# Antibody substitutions against an ANTAR domain-containing protein

The target was an ANTAR domain-containing protein from Micromonosporaceae.

Target sequence: MQTALRSRVLIEQAKGVLAERLKLDMAEAFTLLRGDARNHNRRLSDLAQAIVDGTEQIPPATVANPPR

Starting antibody Fv, numbered sequentially along each chain: VH: QVQLPESGPRLVKPSETLSLTCSVSGESISKSNTFWTWIRQHPGKGLEWIGNINYNRNTQYSPSLKTRLTISIDTSKNQFYLRLNSATAADTAVYYCARDTLADPRIPGSVDGLDVWGQGTTVTVSS VL: DIVMTQSPLSLPVTPGEPASISCRSSQSLVLSEGISFLDWYLQKPGQSPQLLIYLASNRASGVPDRFSGSGSGTYFTLKISRVEAEDVGVYYCMQDVEYPFTFGQGTKVEIK

This is the structural model for those sequences.
Amino acid sequence: MQTALRSRVLIEQAKGVLAERLKLDMAEAFTLLRGDARNHNRRLSDLAQAIVDGTEQIPPATVANPPR
Amino acid sequence: QVQLPESGPRLVKPSETLSLTCSVSGESISKSNTFWTWIRQHPGKGLEWIGNINYNRNTQYSPSLKTRLTISIDTSKNQFYLRLNSATAADTAVYYCARDTLADPRIPGSVDGLDVWGQGTTVTVSS
Amino acid sequence: DIVMTQSPLSLPVTPGEPASISCRSSQSLVLSEGISFLDWYLQKPGQSPQLLIYLASNRASGVPDRFSGSGSGTYFTLKISRVEAEDVGVYYCMQDVEYPFTFGQGTKVEIK
Repeated sequence: MQTALRSRVLIEQAKGVLAERLKLDMAEAFTLLRGDARNHNRRLSDLAQAIVDGTEQIPPATVANPPR
Repeated sequence: QVQLPESGPRLVKPSETLSLTCSVSGESISKSNTFWTWIRQHPGKGLEWIGNINYNRNTQYSPSLKTRLTISIDTSKNQFYLRLNSATAADTAVYYCARDTLADPRIPGSVDGLDVWGQGTTVTVSS
Repeated sequence: DIVMTQSPLSLPVTPGEPASISCRSSQSLVLSEGISFLDWYLQKPGQSPQLLIYLASNRASGVPDRFSGSGSGTYFTLKISRVEAEDVGVYYCMQDVEYPFTFGQGTKVEIK
């Protein structure tokens, strides 16, 4: 089984989880997923697997929008 | 209003360590979704990415420099640093620090890329 | 390493006329959702580089709308619809898909 195909499936699943949970569209979910992987020096597929498995979450935005 | 002045010796002798400081002003260096980056430009040439660091001290280095390169950060001084050991004439360049911002779609106005640059500092490696 | 190749390397222009710069990558810059991780920078004479375009087609803050980026995958174009004198300098594309991040060789735009 090809590693690239498995990685792509995991990334698509993680995007779906994030899109639903955070009310993002799929492109936004991917941007967030990639950003978090880079921020924590993680391989994208490893982070995706952890999100799908429920062992990790992307934390809330710690830099909050200004109060209204 | 964010500024990234570079500082350090302009002349470095061969085999010595090239050491530069980037001082971050106008915001905290302890930001998520931000990589503090070193770029250099050889005389008459294009741009070369050297490496980066975030406030969690995760680093990435250009493979061509990795064995000689250390990038470090001091959050209490709001500074990050470049050390390049065993300098040679090939290391003569203008050195820039830059902020690499990661887009976060939950934050309005967020951009992606090297959106703030220092003014650059010329380092000459010569006897 | 992803090799970034720009064309042309020198681009003399007449003010008021359009200009186009291409950038080609040795492998795809798309990771997902058709999003290409390709940026454009301008280094005006005697200045530091500045971000013009990110994610292939988004203008950075303060960049005039005469600048536009397009393309996906391995081939990208920066267009200036009507060149102005202040647009002279060296234009660089850069990929931030994988480390080490790499720039094109630069395209020098100058008034002929």

All structures and binding outcomes here were computed, not measured.

## Heavy-chain Pro105→Val + Arg106→Asn + light-chain Ser32→Leu

Heavy-chain Pro105 rested on target Glu28, Thr31 and Leu32, while heavy-chain Arg106 touched target Leu32 and Ala61 and hydrogen-bonded to the Pro59 backbone. Light-chain Ser32 hydrogen-bonded to target Lys15 and touched Phe30.

Computed binding went down sharply, and the starting design remained the running best. The candidate could not be placed reliably on the target, and no single substitution could be blamed.

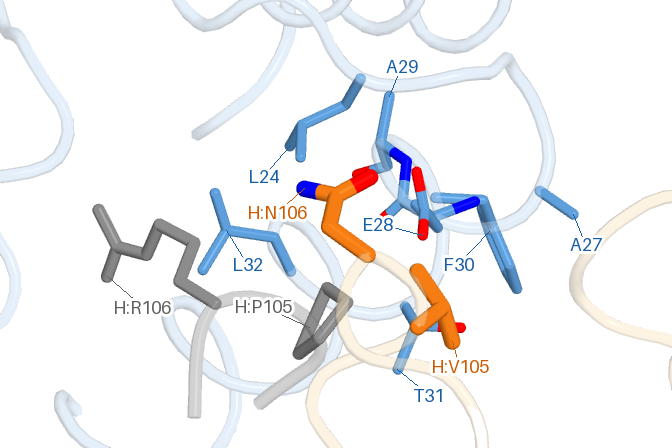
Heavy-chain Pro105→Val + Arg106→Asn overlaid on the earlier pose near target Glu28, Thr31 and Leu32, with old side chains gray, new ones orange and target residues blue. Throughout, dashed lines are the polar contacts of just the one model drawn; the text counts only contacts that most of the models share.

## Light-chain Ser32→Met

This candidate changed only the serine that contacted target Lys15 and Phe30. Computed binding went down.

Methionine still touched Phe30 but lost the hydrogen bond to Lys15. The pose shifted, and heavy-chain Arg106 let go of target Leu32 and Pro59. A small hydroxyl group probably suited this spot better than a larger, hydrophobic side chain.

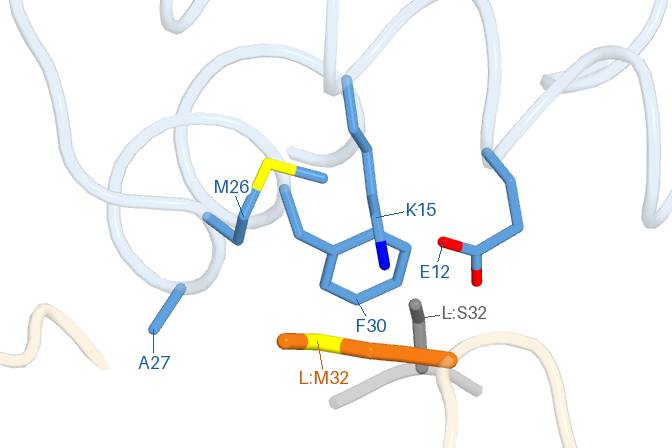
Light-chain Ser32→Met beside target Lys15 and Phe30.

## Light-chain Glu33→Asp

The glutamate formed a salt bridge with target Lys15 and lay against Lys15, Met26 and Ala27, close to the like charge of Glu12. Shortening it sent computed binding down.

Aspartate kept both the salt bridge and the unfavorable neighbor, but lost the packing in a shifted pose. Glutamate's extra methylene apparently supplied useful reach and contact surface.

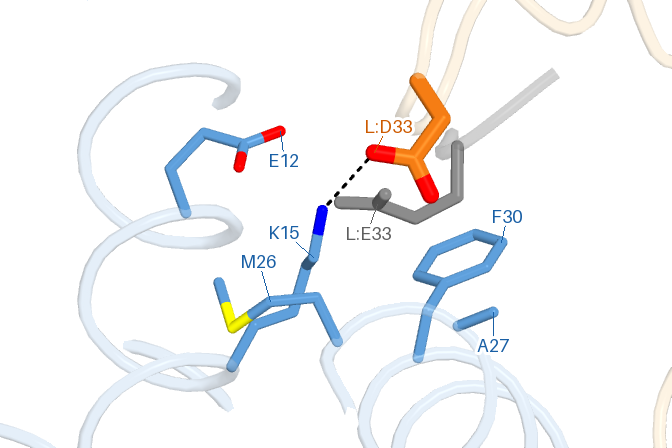
Light-chain Glu33→Asp with target Glu12, Lys15, Met26 and Ala27.

## Heavy-chain Leu102→Ile

This CDR-H3 leucine sat against target Gly35 and Arg38. With isoleucine, computed binding went up, and the candidate became the running best.

Isoleucine touched the same residues, while heavy-chain Asn33 gained a hydrogen bond to target Asn39. Branching nearer the backbone may have settled the loop against the helix, though the contacts did not establish that.

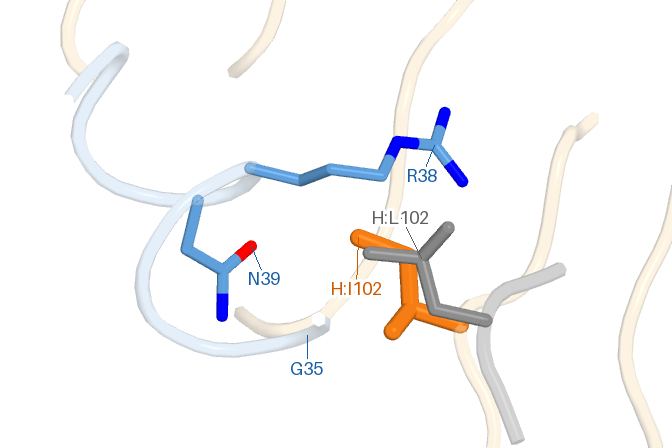
Heavy-chain Leu102→Ile near target Gly35, Arg38 and Asn39.

## Heavy-chain Lys31→Thr

In the running best, now carrying heavy-chain Ile102, this CDR-H1 lysine only grazed target Asn65. Computed binding was essentially unchanged, and the substitution was not kept.

Threonine made no consistent contact, suggesting that the lysine's glancing touch had contributed little.

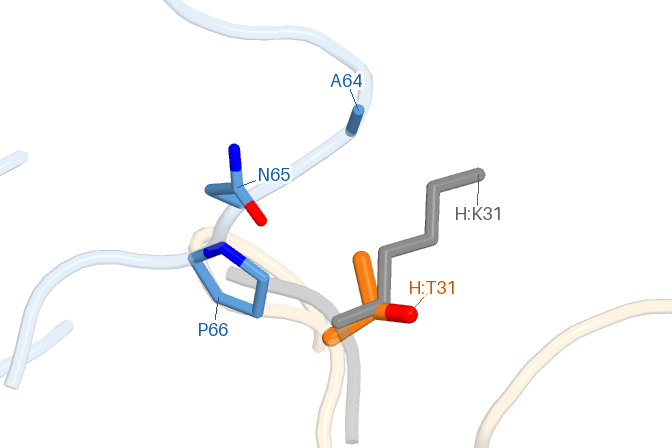
Heavy-chain Lys31→Thr with target Ala64, Asn65 and Pro66.

## Heavy-chain Asp115→Thr

The aspartate made a backbone hydrogen bond to Arg68, the target's last residue. Computed binding stayed about level, so the running best stood.

Threonine had no lasting contact with the target. A bond to a probably mobile chain end seemed to be worth little.

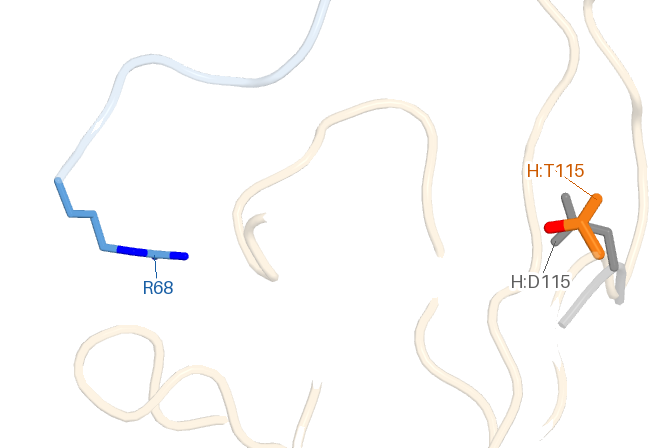
Heavy-chain Asp115→Thr with target Arg68.

## Heavy-chain Asn54→Leu

From CDR-H2, the asparagine hydrogen-bonded to the backbone of target Asn39. Leucine drove computed binding far down.

No dependable pose emerged, so the new contacts were unknown. Leucine is similar in size but its side chain cannot hydrogen-bond, which pointed to the amide as the important feature.

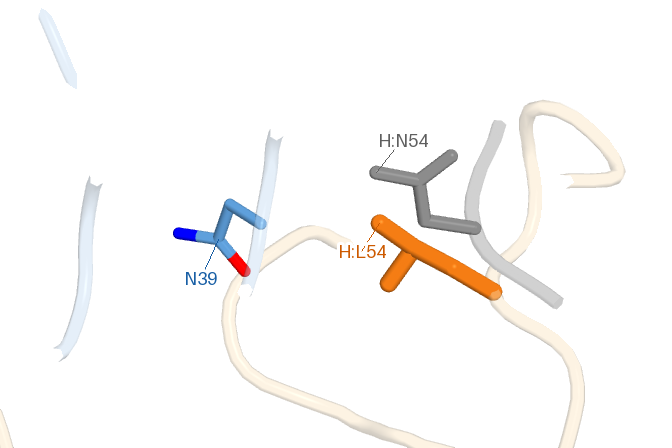
Heavy-chain Asn54→Leu with target Asn39.

## Heavy-chain Asp104→Val

This CDR-H3 aspartate only brushed target Leu32 and Ala61. Computed binding went down when valine replaced it.

Valine packed against target Val63, but the pose moved. Heavy-chain Arg106 left target Leu32, Pro59 and Ala61 for Glu28 and the Lys23 backbone. The aspartate may have mattered mainly by positioning that arginine.

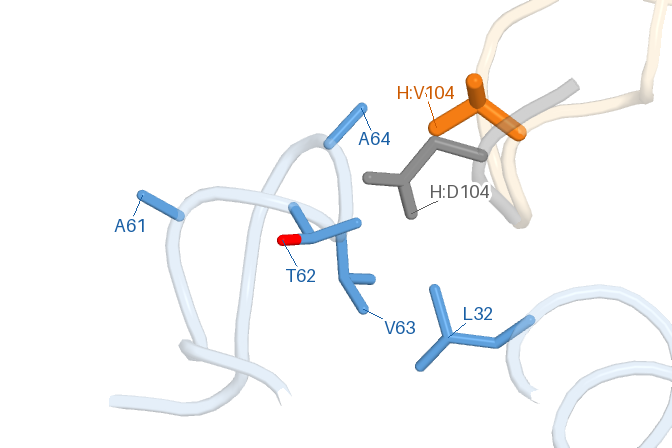
Heavy-chain Asp104→Val near target Leu32, Ala61 and Val63.

## Heavy-chain Gln60→Leu + Ile107→Leu + Val116→Trp

The glutamine hydrogen-bonded to target Asn41, the isoleucine leaned on target Ala61, and the valine skimmed target Arg68. Together, the substitutions took computed binding down.

Heavy-chain Leu107 reached target Ala61 and Val63, but the other new residues found no steady partner. Light-chain Val97 also lost its backbone hydrogen bond to target Arg34. Lost polar contacts may have outweighed the added packing, although no substitution was tested alone.

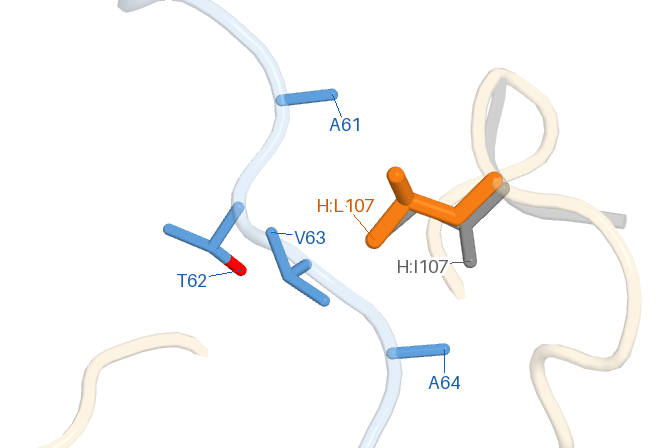
Heavy-chain Ile107→Leu beside target Ala61 and Val63.

## Heavy-chain Arg106→Ile

The arginine lay along target Leu32 and Ala61 and hydrogen-bonded to the Pro59 backbone. This candidate's computed binding went down steeply.

Isoleucine retained only the Leu32 contact. It presumably lacked the length and polar tip needed to bridge the target's helix and the loop beside it.

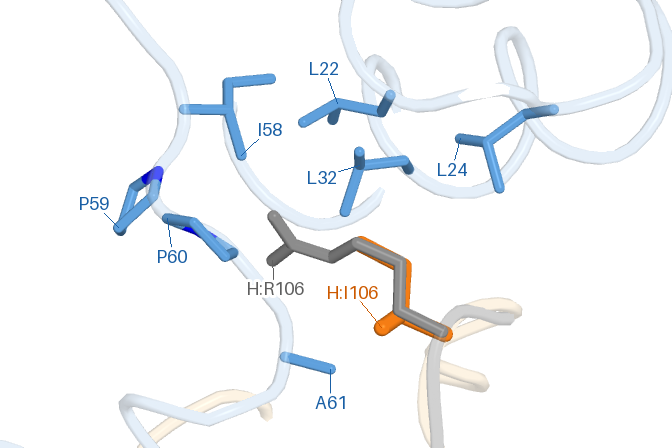
Heavy-chain Arg106→Ile among target Leu32, Pro59 and Ala61.

## Heavy-chain Asp104→Pro

Proline replaced the aspartate that lightly touched target Leu32 and Ala61. Relative to the running best, computed binding went down.

Proline scarcely reached target Val63. As with valine here, heavy-chain Arg106 abandoned target Leu32, Pro59 and Ala61 and bonded to the Lys23 backbone. The repeated pattern strengthened the inference that aspartate helped orient the arginine.

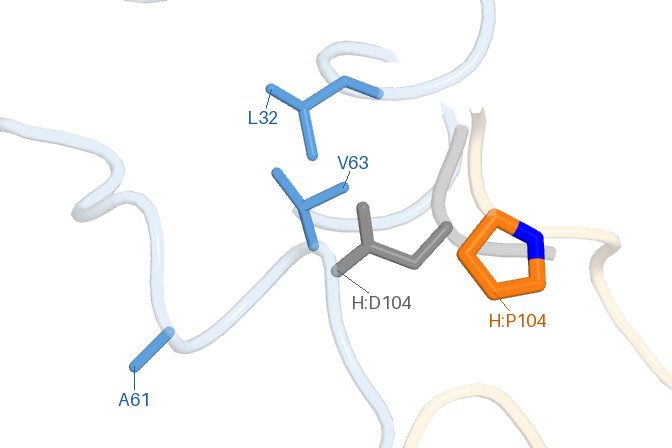
Heavy-chain Asp104→Pro near target Leu32, Ala61 and Val63.

## Heavy-chain Lys31→Arg + Phe35→Gln + light-chain Glu33→Asp

The lysine grazed target Asn65, and the phenylalanine covered target Arg38 and Asn39. The glutamate paired with target Lys15 and packed against it, Met26 and Ala27. The combination brought computed binding down.

Heavy-chain Arg31 remained marginal, while heavy-chain Gln35 traded ring packing for a hydrogen bond to target Arg38. Light-chain Asp33 kept the salt bridge and touched target Met26 and Ala27, but no longer packed against Lys15. Having been unfavorable alone, it may have contributed again.

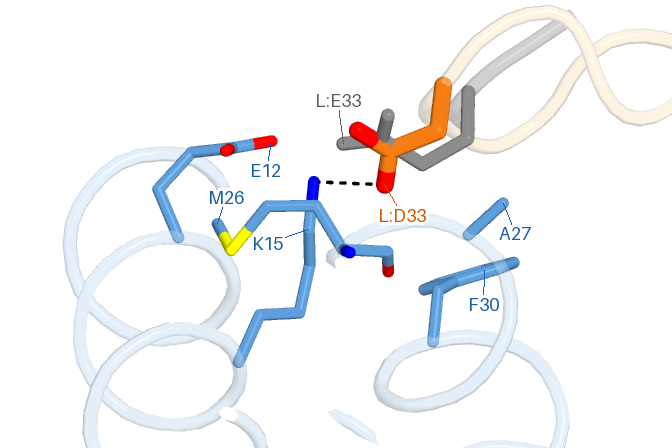
Light-chain Glu33→Asp beside target Lys15, Met26 and Ala27.

## Heavy-chain Phe35→Tyr

This substitution added a hydroxyl to the CDR-H1 ring lying on target Arg38 and Asn39. Computed binding went up, and heavy-chain Tyr35 joined Ile102 in the running best.

Tyrosine stayed against target Arg38 and hydrogen-bonded to its backbone. Heavy-chain Ile102 now touched target Asn39, although heavy-chain Asn33 and Asn58 each lost a hydrogen bond to that residue. Adding a polar anchor while keeping the ring probably explained the gain.

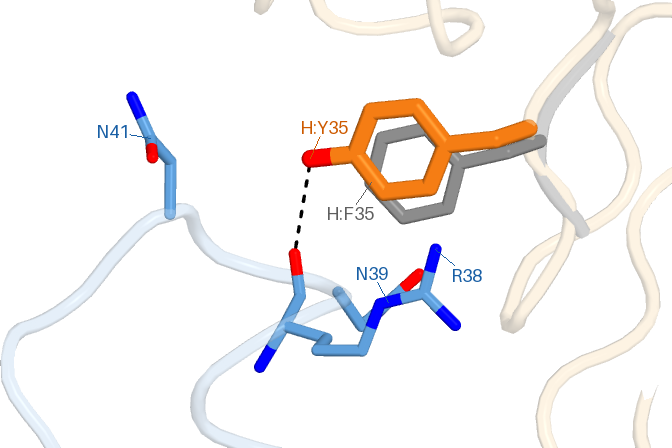
Heavy-chain Phe35→Tyr with target Arg38, Asn39 and Asn41.

## Heavy-chain Ser32→Trp

This small CDR-H1 residue made only faint contact with target Asn39 and Asn65. With tryptophan, computed binding went down by a wide margin.

The indole lay on target Pro66 and Pro67 in an altered pose. Heavy-chain Ile102 lost target Asn39, heavy-chain Arg106 lost target Pro60, and light-chain Val97 lost its bond to target Arg34. Accommodating the bulk likely disturbed the central interface.

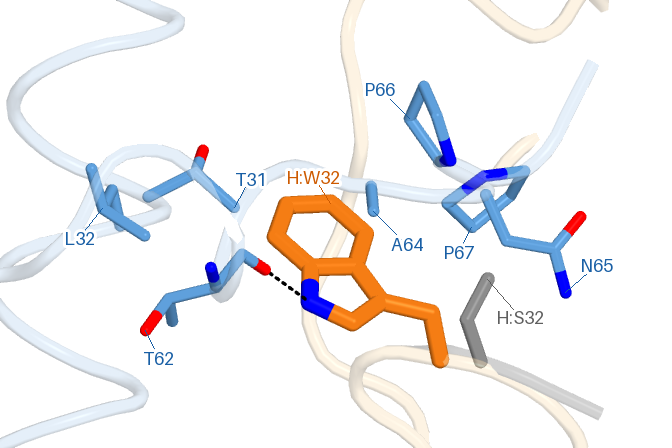
Heavy-chain Ser32→Trp near target Asn65, Pro66 and Pro67, with the old binder overlaid on the new pose.

## Heavy-chain Asn33→Tyr + Ala103→Ile + light-chain Ser36→Asn

Heavy-chain Asn33 made a backbone hydrogen bond to target Asn39, heavy-chain Ala103 just reached target Thr31, and light-chain Ser36 had no regular target contact. Computed binding went up, and all three substitutions entered the running best.

Tyrosine preserved the backbone bond, packed against target Asp36 and Asn39, and hydrogen-bonded to Asp36. Contacts at the other two positions were unchanged. Elsewhere, light-chain Ile35 gained target Phe30, and heavy-chain Arg106 lost target Pro60. The tyrosine's contacts offered a plausible explanation, but the gain could be assigned only to the combination.

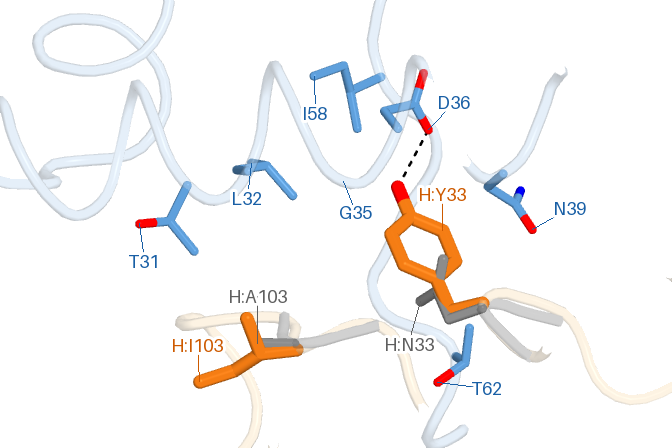
Heavy-chain Asn33→Tyr + Ala103→Ile near target Thr31, Asp36 and Asn39.

## The resulting design

The overall best carried heavy-chain Asn33→Tyr + Phe35→Tyr + Leu102→Ile + Ala103→Ile + light-chain Ser36→Asn. Its computed binding was far above that of the starting design, and its interface was predicted with confidence.

Final sequence: VH: QVQLPESGPRLVKPSETLSLTCSVSGESISKSYTYWTWIRQHPGKGLEWIGNINYNRNTQYSPSLKTRLTISIDTSKNQFYLRLNSATAADTAVYYCARDTIIDPRIPGSVDGLDVWGQGTTVTVSS VL: DIVMTQSPLSLPVTPGEPASISCRSSQSLVLSEGINFLDWYLQKPGQSPQLLIYLASNRASGVPDRFSGSGSGTYFTLKISRVEAEDVGVYYCMQDVEYPFTFGQGTKVEIK

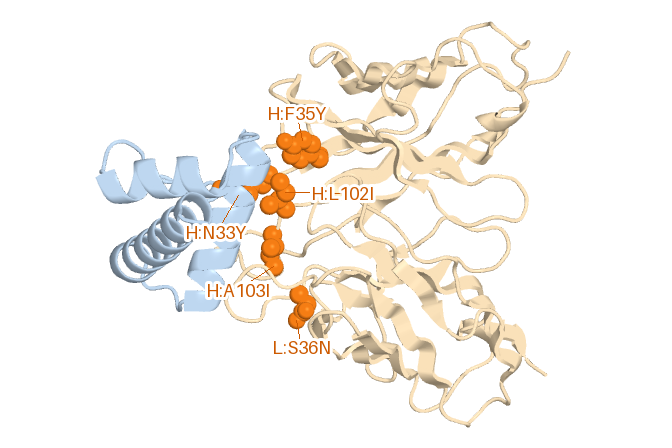
The whole final complex, with the target pale blue, the binder pale orange and side chains that differ from the start as orange spheres.

## What the predictions favored

Around target Gly35 to Asn39, the predictions favored packing combined with hydrogen bonds: tyrosine at heavy-chain 35, isoleucine at 102, asparagine at 54 and, within a combined change, tyrosine at 33. Heavy-chain Asp100 and light-chain Tyr99 and Phe101 also engaged target Arg38, while light-chain Leu31 and Phe37 covered target Phe30 and Arg34, though none of these was varied.

Near target Leu32, Pro59 and Ala61, the preference was for a long, hydrogen-bonding arginine at heavy-chain 106, apparently supported by aspartate at 104. Target Lys15 was best served by a small serine at light-chain 32 and a full-length glutamate at 33.

The predictions argued against making those polar residues hydrophobic, shortening the glutamate, or putting a bulky ring at heavy-chain 32. New contacts with the target's tail, from Val63 onward, never made up for losses at the main site.